User: A tyrosine on a loop, beside helices bearing acidic and aliphatic side chains, marks this site on a 2OG-Fe(II) oxygenase from Bacteroidota. How does my nanobody meet it?

Target: MTHLFEPLIDGILEKGYGVVDEFLTPDEVTYLRQRLHERHRAGEFREAGIGRAAEPNGQATVEKQIRGDEIVWLDLATATPEETAFLNRIQQFIDYLNQTCYLGLRDYELHYARYPVGTFYRRHLDRFRTDSKRRLSVITYLNDNWQPTDGGQLAVYVPQPGRGTADGTEQTVPIDPIGGRLVCFDSGLLEHEVLPATRDRLSITGWLRTA

Starting nanobody: QVQLVESGGGPVEAGGSLRLSCAASGRINDRYAFAWFRQAPGKEREFLSVLLWKSGRTSIADSVKGRFTMSRDPAKITVYLQMNGLKPEDTAVYYCAASPDIIFVPLRREDVYDDWGQGTQVTVSS

A model of the two together, with the target as the first chain:
């Protein structure tokens, strides 16, 4: 597993985010995508934010919800064998980070995420409050045969080298949601957004957490 | 906050080696990161390497990978930059820097480091 974890840590240290391809094998991607679809057909997903985009809002401070994904949380106690294998691999990553980087991670929270065609998630940080335990954001993609023209990139906003953010022009880094790819970054420091796609965009998204 | 004192710079012939030291004093916790930067005349400051204090894990800039290595001595509270195969282009003032908390921002950015040494000159003759 170190051949997957080391590039992720190196990427974070070098450029502020880590990316590794084939964190899941093609077979694992297929099994988890099928499981996502089964749970969606069973009505287990909750919807977030789609209806709001269609209605005018007369108050500038009323609502900030600007995401269109649907989710369902993974729970080790009820996980299938394929889900358990993934959750155990994430636990191995937690243990590795604690051993090599001393992050003090305690657990995770992970969910399936489905972005229907044309939906998005506006630019944000994952950790908004000082009481949030989210330390590291982790996104693992489940899409099949993703093409660059499908859209749906994770846009990561990286401040450029230089004194202060006012002097540096940030770089927008598009990351395609290729099946089996894992992306990770600090939940409180790296702004990002999900761009709209011409097809459904599927992932397991979540956070490695401190005490 | 820590105080950092670099040493080990000086003149060296091309192809030679130097080991820079950065002695730290003050309170250092397990979450500290230490870095080496350099600044050649007329150029912007350049990141070279970072070390996570407790684990000793390092990351090295591509421009010097294979020639430079970073290490530490916990007993002396000192970090080192071993520079091999030196070239005239390596002529610069070398700075040690420290951050009191490991954060997953690009540790290659100079603005994430709170404490800096005064620098040590390295001059590589052709």
């Amino acid at each position: 597993m170190t051949h997957l974890f080391e590039p992720l840590i190196d990427g974070i240290l070098e450029k502020g985010y880590g990316v590794v391809d084939e964190f899941l094998t093609p077979d694992e991607v297929t099994y988890l995508r099928q499981r996502l679809h089964e749970r969606h057909r069973a009505g287990e997903f909750r919807e977030a934010g789609i209806g709001r985009a269609a209605e005018p809002n007369g108050q500038a401070t009323v609502e900030k919800q600007i995401r269109g994904d649907e989710i369902v949380w993974l729970d080790l106690a009820t996980a299938t064998p394929e889900e358990t294998a993934f959750l155990n691999r994430i636990q191995q990553f937690i243990d590795y980070l604690n051993q090599t980087c001393y992050l003090g991670l305690r657990d995770y929270e992970l969910h399936y995420a489905r972005y229907p065609v044309g939906t998005f998630y506006r630019r944000h940080l994952d950790r908004f409050r000082t009481d949030s335990k989210r330390r590291l954001s982790v996104i693992t993609y489940l899409n099949d045969n993703w093409q660059p023209t499908d859209g749906g990139q994770l846009a990561v906003y990286v401040p450029q080298p230089g004194r202060g953010t006012a002097d540096g022009t940030e770089q927008t880094v598009p990351i395609d949601p290729i099946g089996g790819r894992l992306v990770c970054f600090d939940s409180g420091l790296l702004e990002h957004e999900v761009l709209p796609a011409t097809r459904d965009r599927l992932s397991i998204t979540g956070w490695l957490r401190t005490a | 906050q820590v105080q950092l004192v670099e040493s080990g710079g000086g003149p060296v012939e091309a192809g030679g080696s130097l080991r820079l030291s950065c002695a730290a004093s003050g309170r250092i916790n397990d979450r500290y990161a230490f870095a080496w930067f350099r600044q050649a005349p007329g150029k912007e400051r350049e990141f070279l390497s970072v070390l996570l204090w407790k684990s000793g894990r390092t990351s090295i800039a591509d421009s010097v990978k294979g020639r430079f290595t970073m290490s530490r001595d916990p007993a002396k509270i000192t970090v080192y930059l071993q520079m091999n195969g030196l070239k005239p282009e390596d002529t610069a003032v070398y700075y040690c820097a420290a951050s009191p908390d490991i954060i997953f921002v690009p540790l290659r950015r100079e603005d994430v480091y709170d404490d800096w040494g005064q620098g040590t000159q390295v001059t590589v003759s052709s």

Expert: Every structure and effect on binding here is a prediction model's presumably reasonable guess, and none is measured.

In the binder's CDR2, Lys54 lies against that tyrosine, target Tyr102, and Leu52 against target Cys101. Binder Ser55 hydrogen-bonds to the backbone of target Thr100, and binder Arg57 forms salt bridges with target Glu6 and Asp10. From CDR3, Phe104 reaches target Ile12, Leu103, Leu136 and Asp186. This design is the first running best.

User: What does V105I do in CDR3?

Expert: It comes out level in the prediction, so valine stays. Binder Val105 rests against target Leu189. Isoleucine is similarly branched and one carbon larger, but the variant is not placed reliably enough to show where that carbon goes.

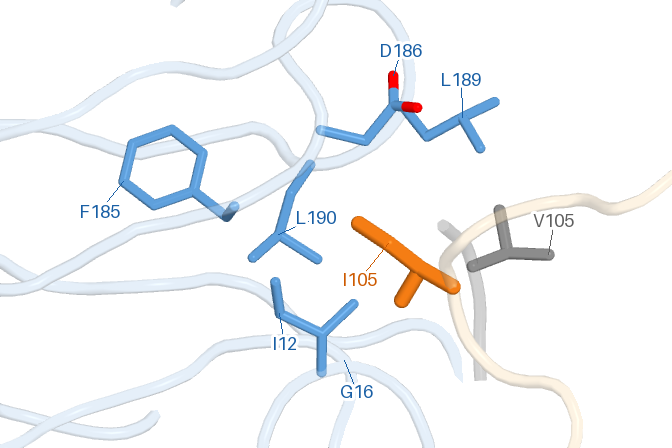
V105I, with the old side chain gray, the new one orange, and target residues including Ile12, Asp186 and Leu189 blue. In every panel, a dashed line is a polar contact in that particular model; some don't hold up in repeat predictions, and the text doesn't count them.

User: And P100L+P106L, in the same loop?

Expert: The prediction puts the pair about even with the running best, and neither is kept. Binder Pro100 has no stable target contact, while binder Pro106 touches target Lys15 and Gly16. Replacing two prolines could loosen the loop, but the variant's position is uncertain and this trial cannot separate their effects.

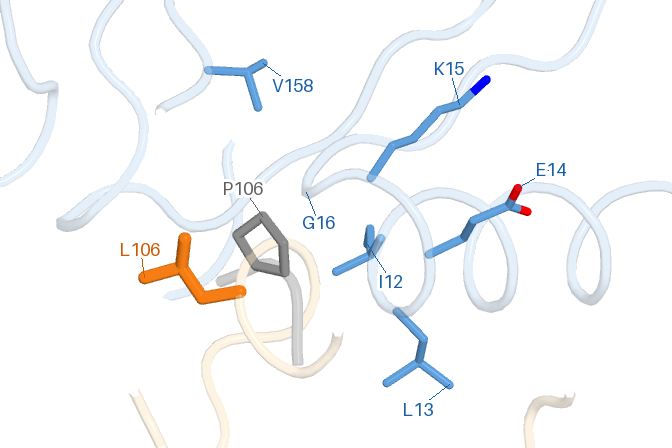
P106L, overlaid on the earlier design's pose, with target Glu14, Lys15 and Gly16.

User: What about I103F, also in CDR3?

Expert: It is another predicted tie, leaving the running best unchanged. Binder Ile103 only grazes target Arg135 and Leu189. The aromatic ring brings no evident benefit, and its contacts cannot be assigned with confidence.

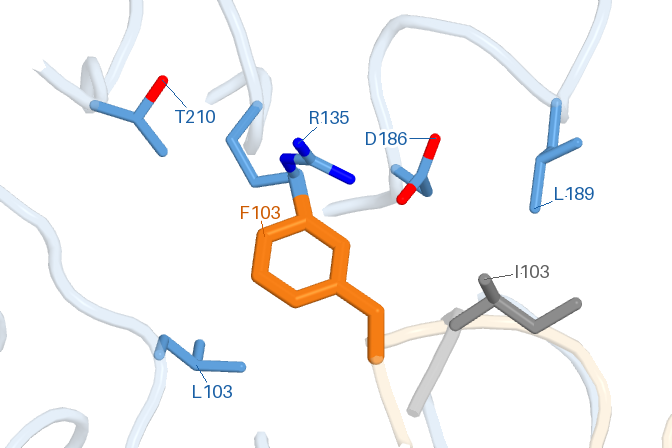
I103F, shown with target Arg135, Asp186 and Leu189.

User: How does R57Q fare in CDR2?

Expert: It comes out behind in the prediction and is dropped. Binder Arg57 pairs with target Glu6 and Asp10 and lies along target Ile9. The variant has no dependable placement, but neutral glutamine cannot form salt bridges, which probably explains the loss.

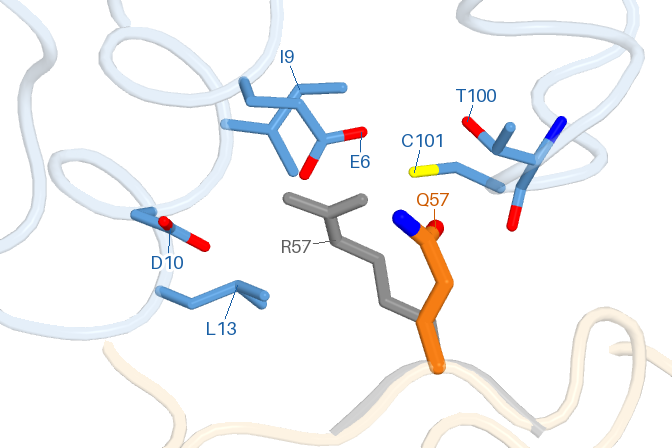
R57Q, overlaid on the earlier design's pose, with target Glu6, Ile9 and Asp10.

User: What happens with P106L alone?

Expert: It comes out ahead in the prediction and becomes the running best. Where proline touches target Lys15 and Gly16, binder Leu106 meets target Leu189, a plausible hydrophobic match. Binder Lys65 also gains a salt bridge to target Glu14, although binder Phe104 loses target Leu136 and Asp186, and binder Arg109 loses target Pro159. The earlier tie suggests that P100L cancels this benefit.

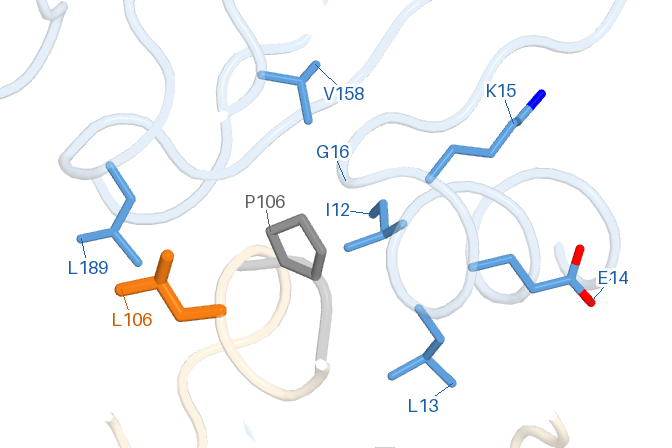
P106L, shown with target Lys15, Gly16 and Leu189.

User: And L106Y at that position?

Expert: The two finish about level in the prediction, so leucine stays. Binder Tyr106 keeps the contact with target Leu189, hydrogen-bonds to its backbone and reaches target Pro159. However, the salt bridge from binder Lys65 to target Glu14 disappears, so gains and losses may balance.

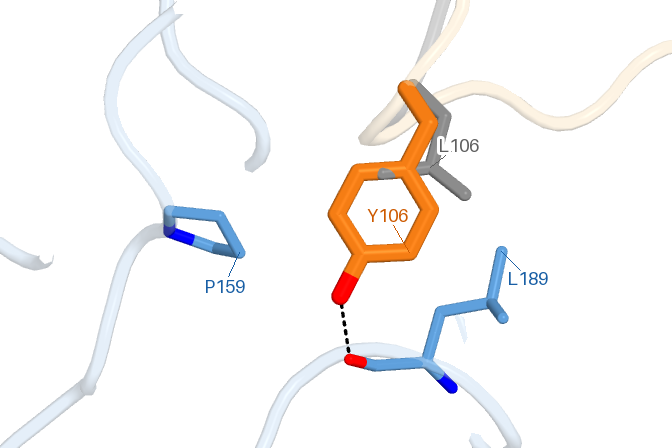
L106Y, shown with target Pro159 and Leu189.

User: What does F104L do in CDR3?

Expert: The prediction puts it ahead, and it joins P106L in the running best. Beforehand, binder Phe104 sits against target Ile12, Leu13, Cys101 and Leu103. Leucine keeps all but the last, while binder Val105 gains contact with target Asp186 and binder Leu107 with target Leu13. A smaller hydrophobic residue may let its neighbors settle closer.

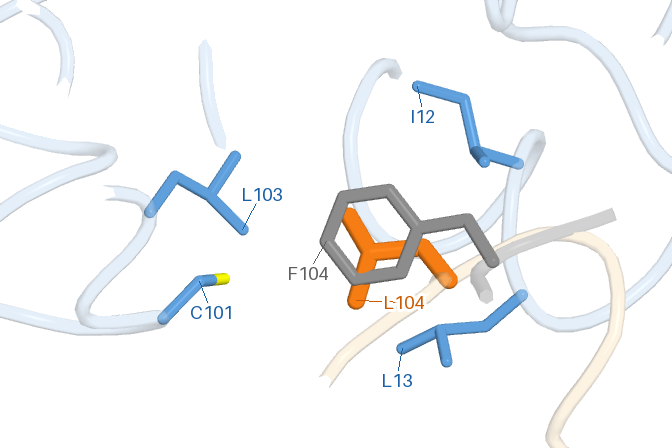
F104L, shown with target Ile12, Leu13, Cys101 and Leu103.

User: How about L104S+D111N, both in CDR3?

Expert: This pair falls far behind in the prediction and is discarded. Binder Leu104 covers target Ile12, Leu13 and Cys101, whereas binder Asp111 only brushes target Gly164 and Thr165. The variant cannot be placed reliably. Small, polar serine would plausibly cover that nonpolar patch poorly, but neither substitution is tested alone.

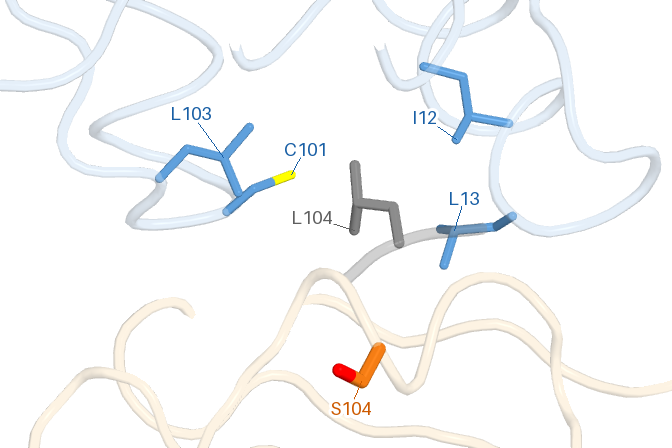
L104S, overlaid on the earlier design's pose, with target Ile12, Leu13 and Cys101.

User: And V105A, next along the loop from Leu104?

Expert: Alanine comes out ahead in the prediction and is carried forward. Binder Val105 contacts target Gly16, Asp186 and Leu189, while alanine only skims target Ile12, Gly16 and Leu189. Elsewhere, binder Arg31 gains a hydrogen bond to the backbone of target Tyr102. Less bulk may allow better seating, though the earlier tie with isoleucine argues against a simple size rule.

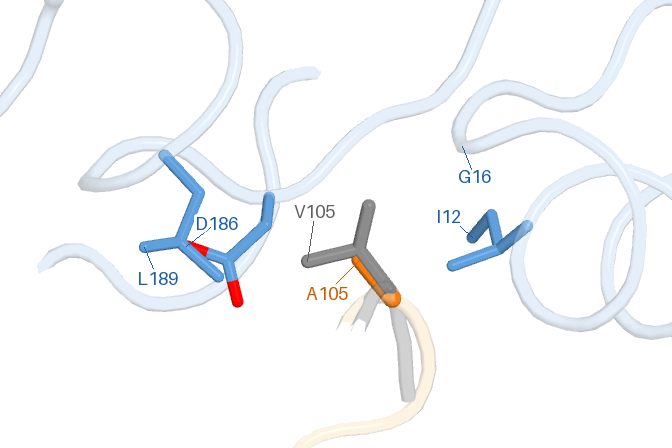
V105A, shown with target Ile12, Gly16, Asp186 and Leu189.

User: What does R31D do in CDR1?

Expert: It lands far behind the running best in the prediction, so arginine stays. Binder Arg31 leans on target Tyr102 and bonds to its backbone, but also sits near the positive target Arg135. Reversing the charge might seem helpful, yet short aspartate probably cannot replace the tyrosine contacts. No trustworthy pose is available to confirm this.

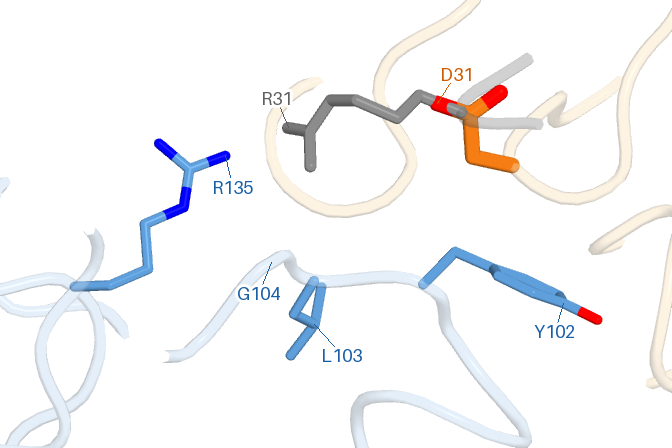
R31D, shown with target Tyr102 and Arg135.

User: What about L104I, back in CDR3?

Expert: The prediction places it far behind, and leucine is retained. Like leucine, binder Ile104 touches target Ile12, Leu13 and Cys101, and it even adds target Leu103. The contacts do not explain the result. Branching next to the backbone may strain the loop, but that is conjecture.

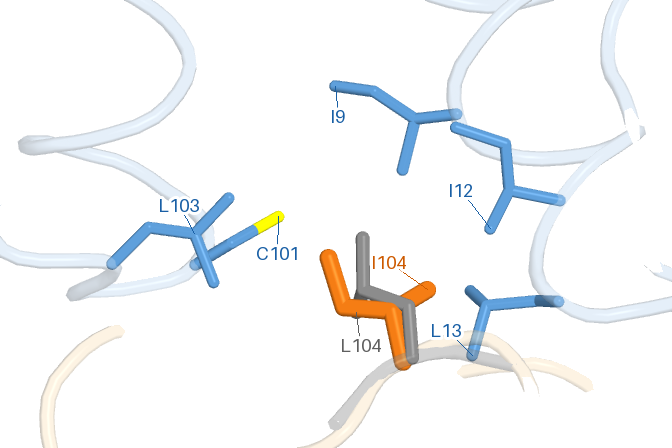
L104I, shown with target Ile12, Leu13, Cys101 and Leu103.

User: How does R31D+V112A fare, spanning CDR1 and CDR3?

Expert: It comes out far behind in the prediction and is not kept. Binder Val112 has no consistent target contact, and the variant's placement is uncertain. Since R31D alone does similar damage, losing the contacts between binder Arg31 and target Tyr102 could be explanation enough.

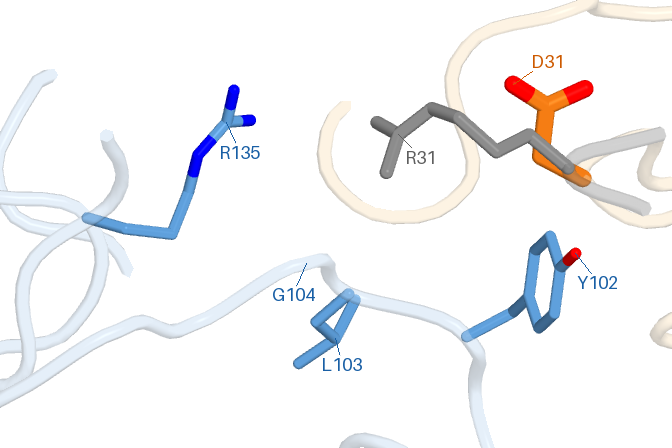
R31D from R31D+V112A, shown with target Tyr102 and Arg135.

User: And R31D+E110A, in the same two loops?

Expert: This trial also trails by a wide margin in the prediction, and the running best stands. Binder Glu110 makes only glancing contact with target Arg163, and the new contacts are unresolved. With R31D present, little can be learned about E110A.

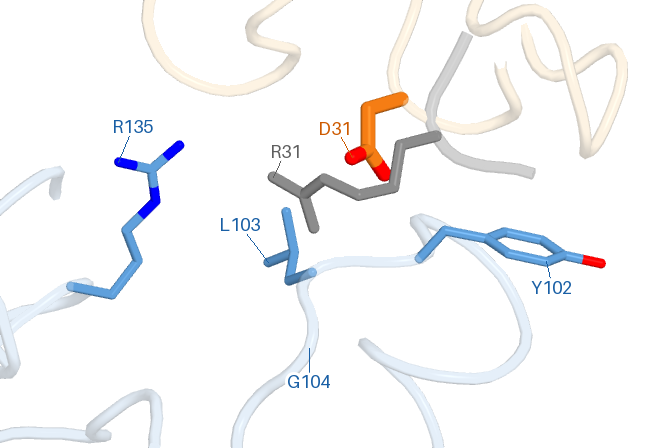
R31D from R31D+E110A, shown with target Tyr102 and Arg135.

User: What does L104Y do?

Expert: Tyrosine ends up far behind leucine in the prediction and is dropped. It has no reliable pose, but would bring a ring and a hydroxyl to where binder Leu104 meets target Ile12, Leu13 and Cys101. Leucine is already favored over phenylalanine, so bulk may hurt, and burying a polar group could add to the cost.

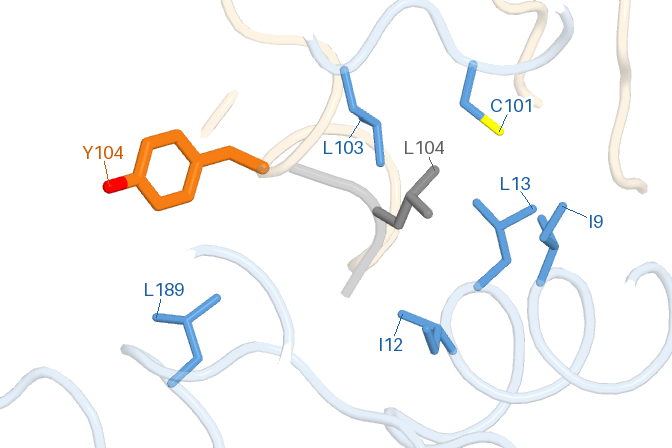
L104Y, overlaid on the earlier design's pose, with target Ile12, Leu13 and Cys101.

User: How about I103P+E110A, both in CDR3?

Expert: Together they come out ahead in the prediction, and both enter the running best. Binder Ile103 hardly reaches target Asp186 and Leu189, whereas proline rests against Leu189. Binder Ala110 gives up glutamate's faint contact with target Arg163.

The contacts around target Tyr102 also rearrange. Binder Asp30 and Arg31 let go of it, while binder Leu52 now touches it and binder Ile102 forms a backbone hydrogen bond with it. Binder Lys54 gains target Gln99. Proline may hold CDR3 in a suitable shape, but the credit cannot be divided between the substitutions.

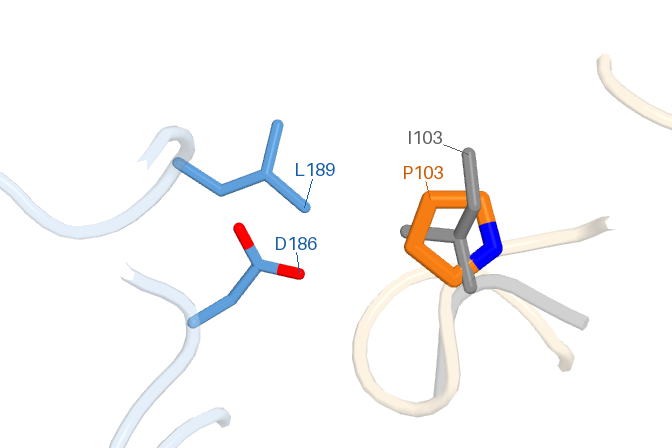
I103P, shown with target Asp186 and Leu189.

User: And L107E, in that loop too?

Expert: It drops far behind in the prediction, so leucine remains. Binder Leu107 lies against target Leu13. The variant cannot be positioned with confidence, but glutamate would put a charge against a hydrophobic side chain, on a helix already carrying target Asp10 and Glu14. Both features probably count against it.

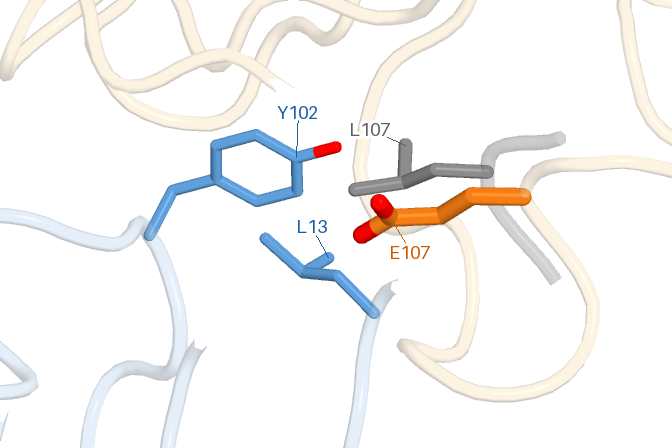
L107E, overlaid on the earlier design's pose, with target Leu13 and Tyr102.

User: Which design is best overall, and what does this target want?

Expert: The best carries I103P+F104L+V105A+P106L+E110A, all in CDR3. It comes out far ahead of the start in the prediction, with a confidently modelled interface.

Final nanobody: QVQLVESGGGPVEAGGSLRLSCAASGRINDRYAFAWFRQAPGKEREFLSVLLWKSGRTSIADSVKGRFTMSRDPAKITVYLQMNGLKPEDTAVYYCAASPDIPLALLRRADVYDDWGQGTQVTVSS

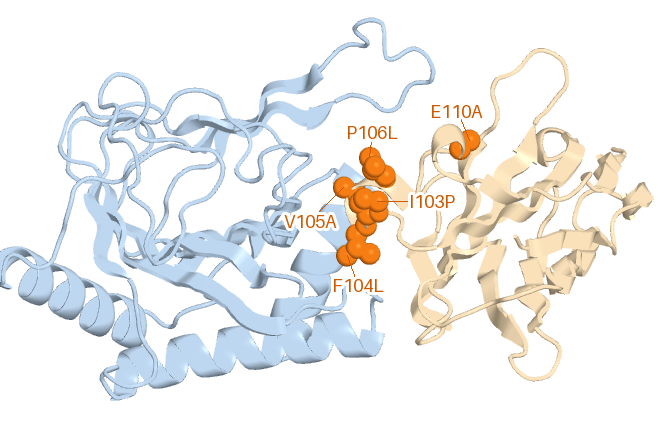
The whole final complex, with the target pale blue, the binder pale orange and the side chains that differ from the start as orange spheres.

The predictions favor a CDR2 that matches the target's polar groups. Binder Arg57 supplies a positive charge for target Glu6 and Asp10, and binder Ser55 bonds to the backbone of target Thr100. Binder Leu52, Lys54 and the backbone of Ile102 in CDR3 engage target Tyr102. Of these binder positions, only 57 is tested by substitution.

In CDR3, they favor leucines on the nonpolar surface: binder Leu104 against target Cys101 and Leu103, binder Leu107 against target Leu13, and binder Leu106 against target Leu189, where tyrosine does about as well. Small alanine is preferred at binder position 105, and binder Pro103 and Ala110 are favored as a pair.

On the binder, the predictions argue against neutralizing Arg57, placing an acid at 31 or 107, and using isoleucine, an aromatic ring or probably serine at 104. At that position, side-chain shape appears to matter as well as hydrophobicity, and touching more of the target does not ensure better predicted binding.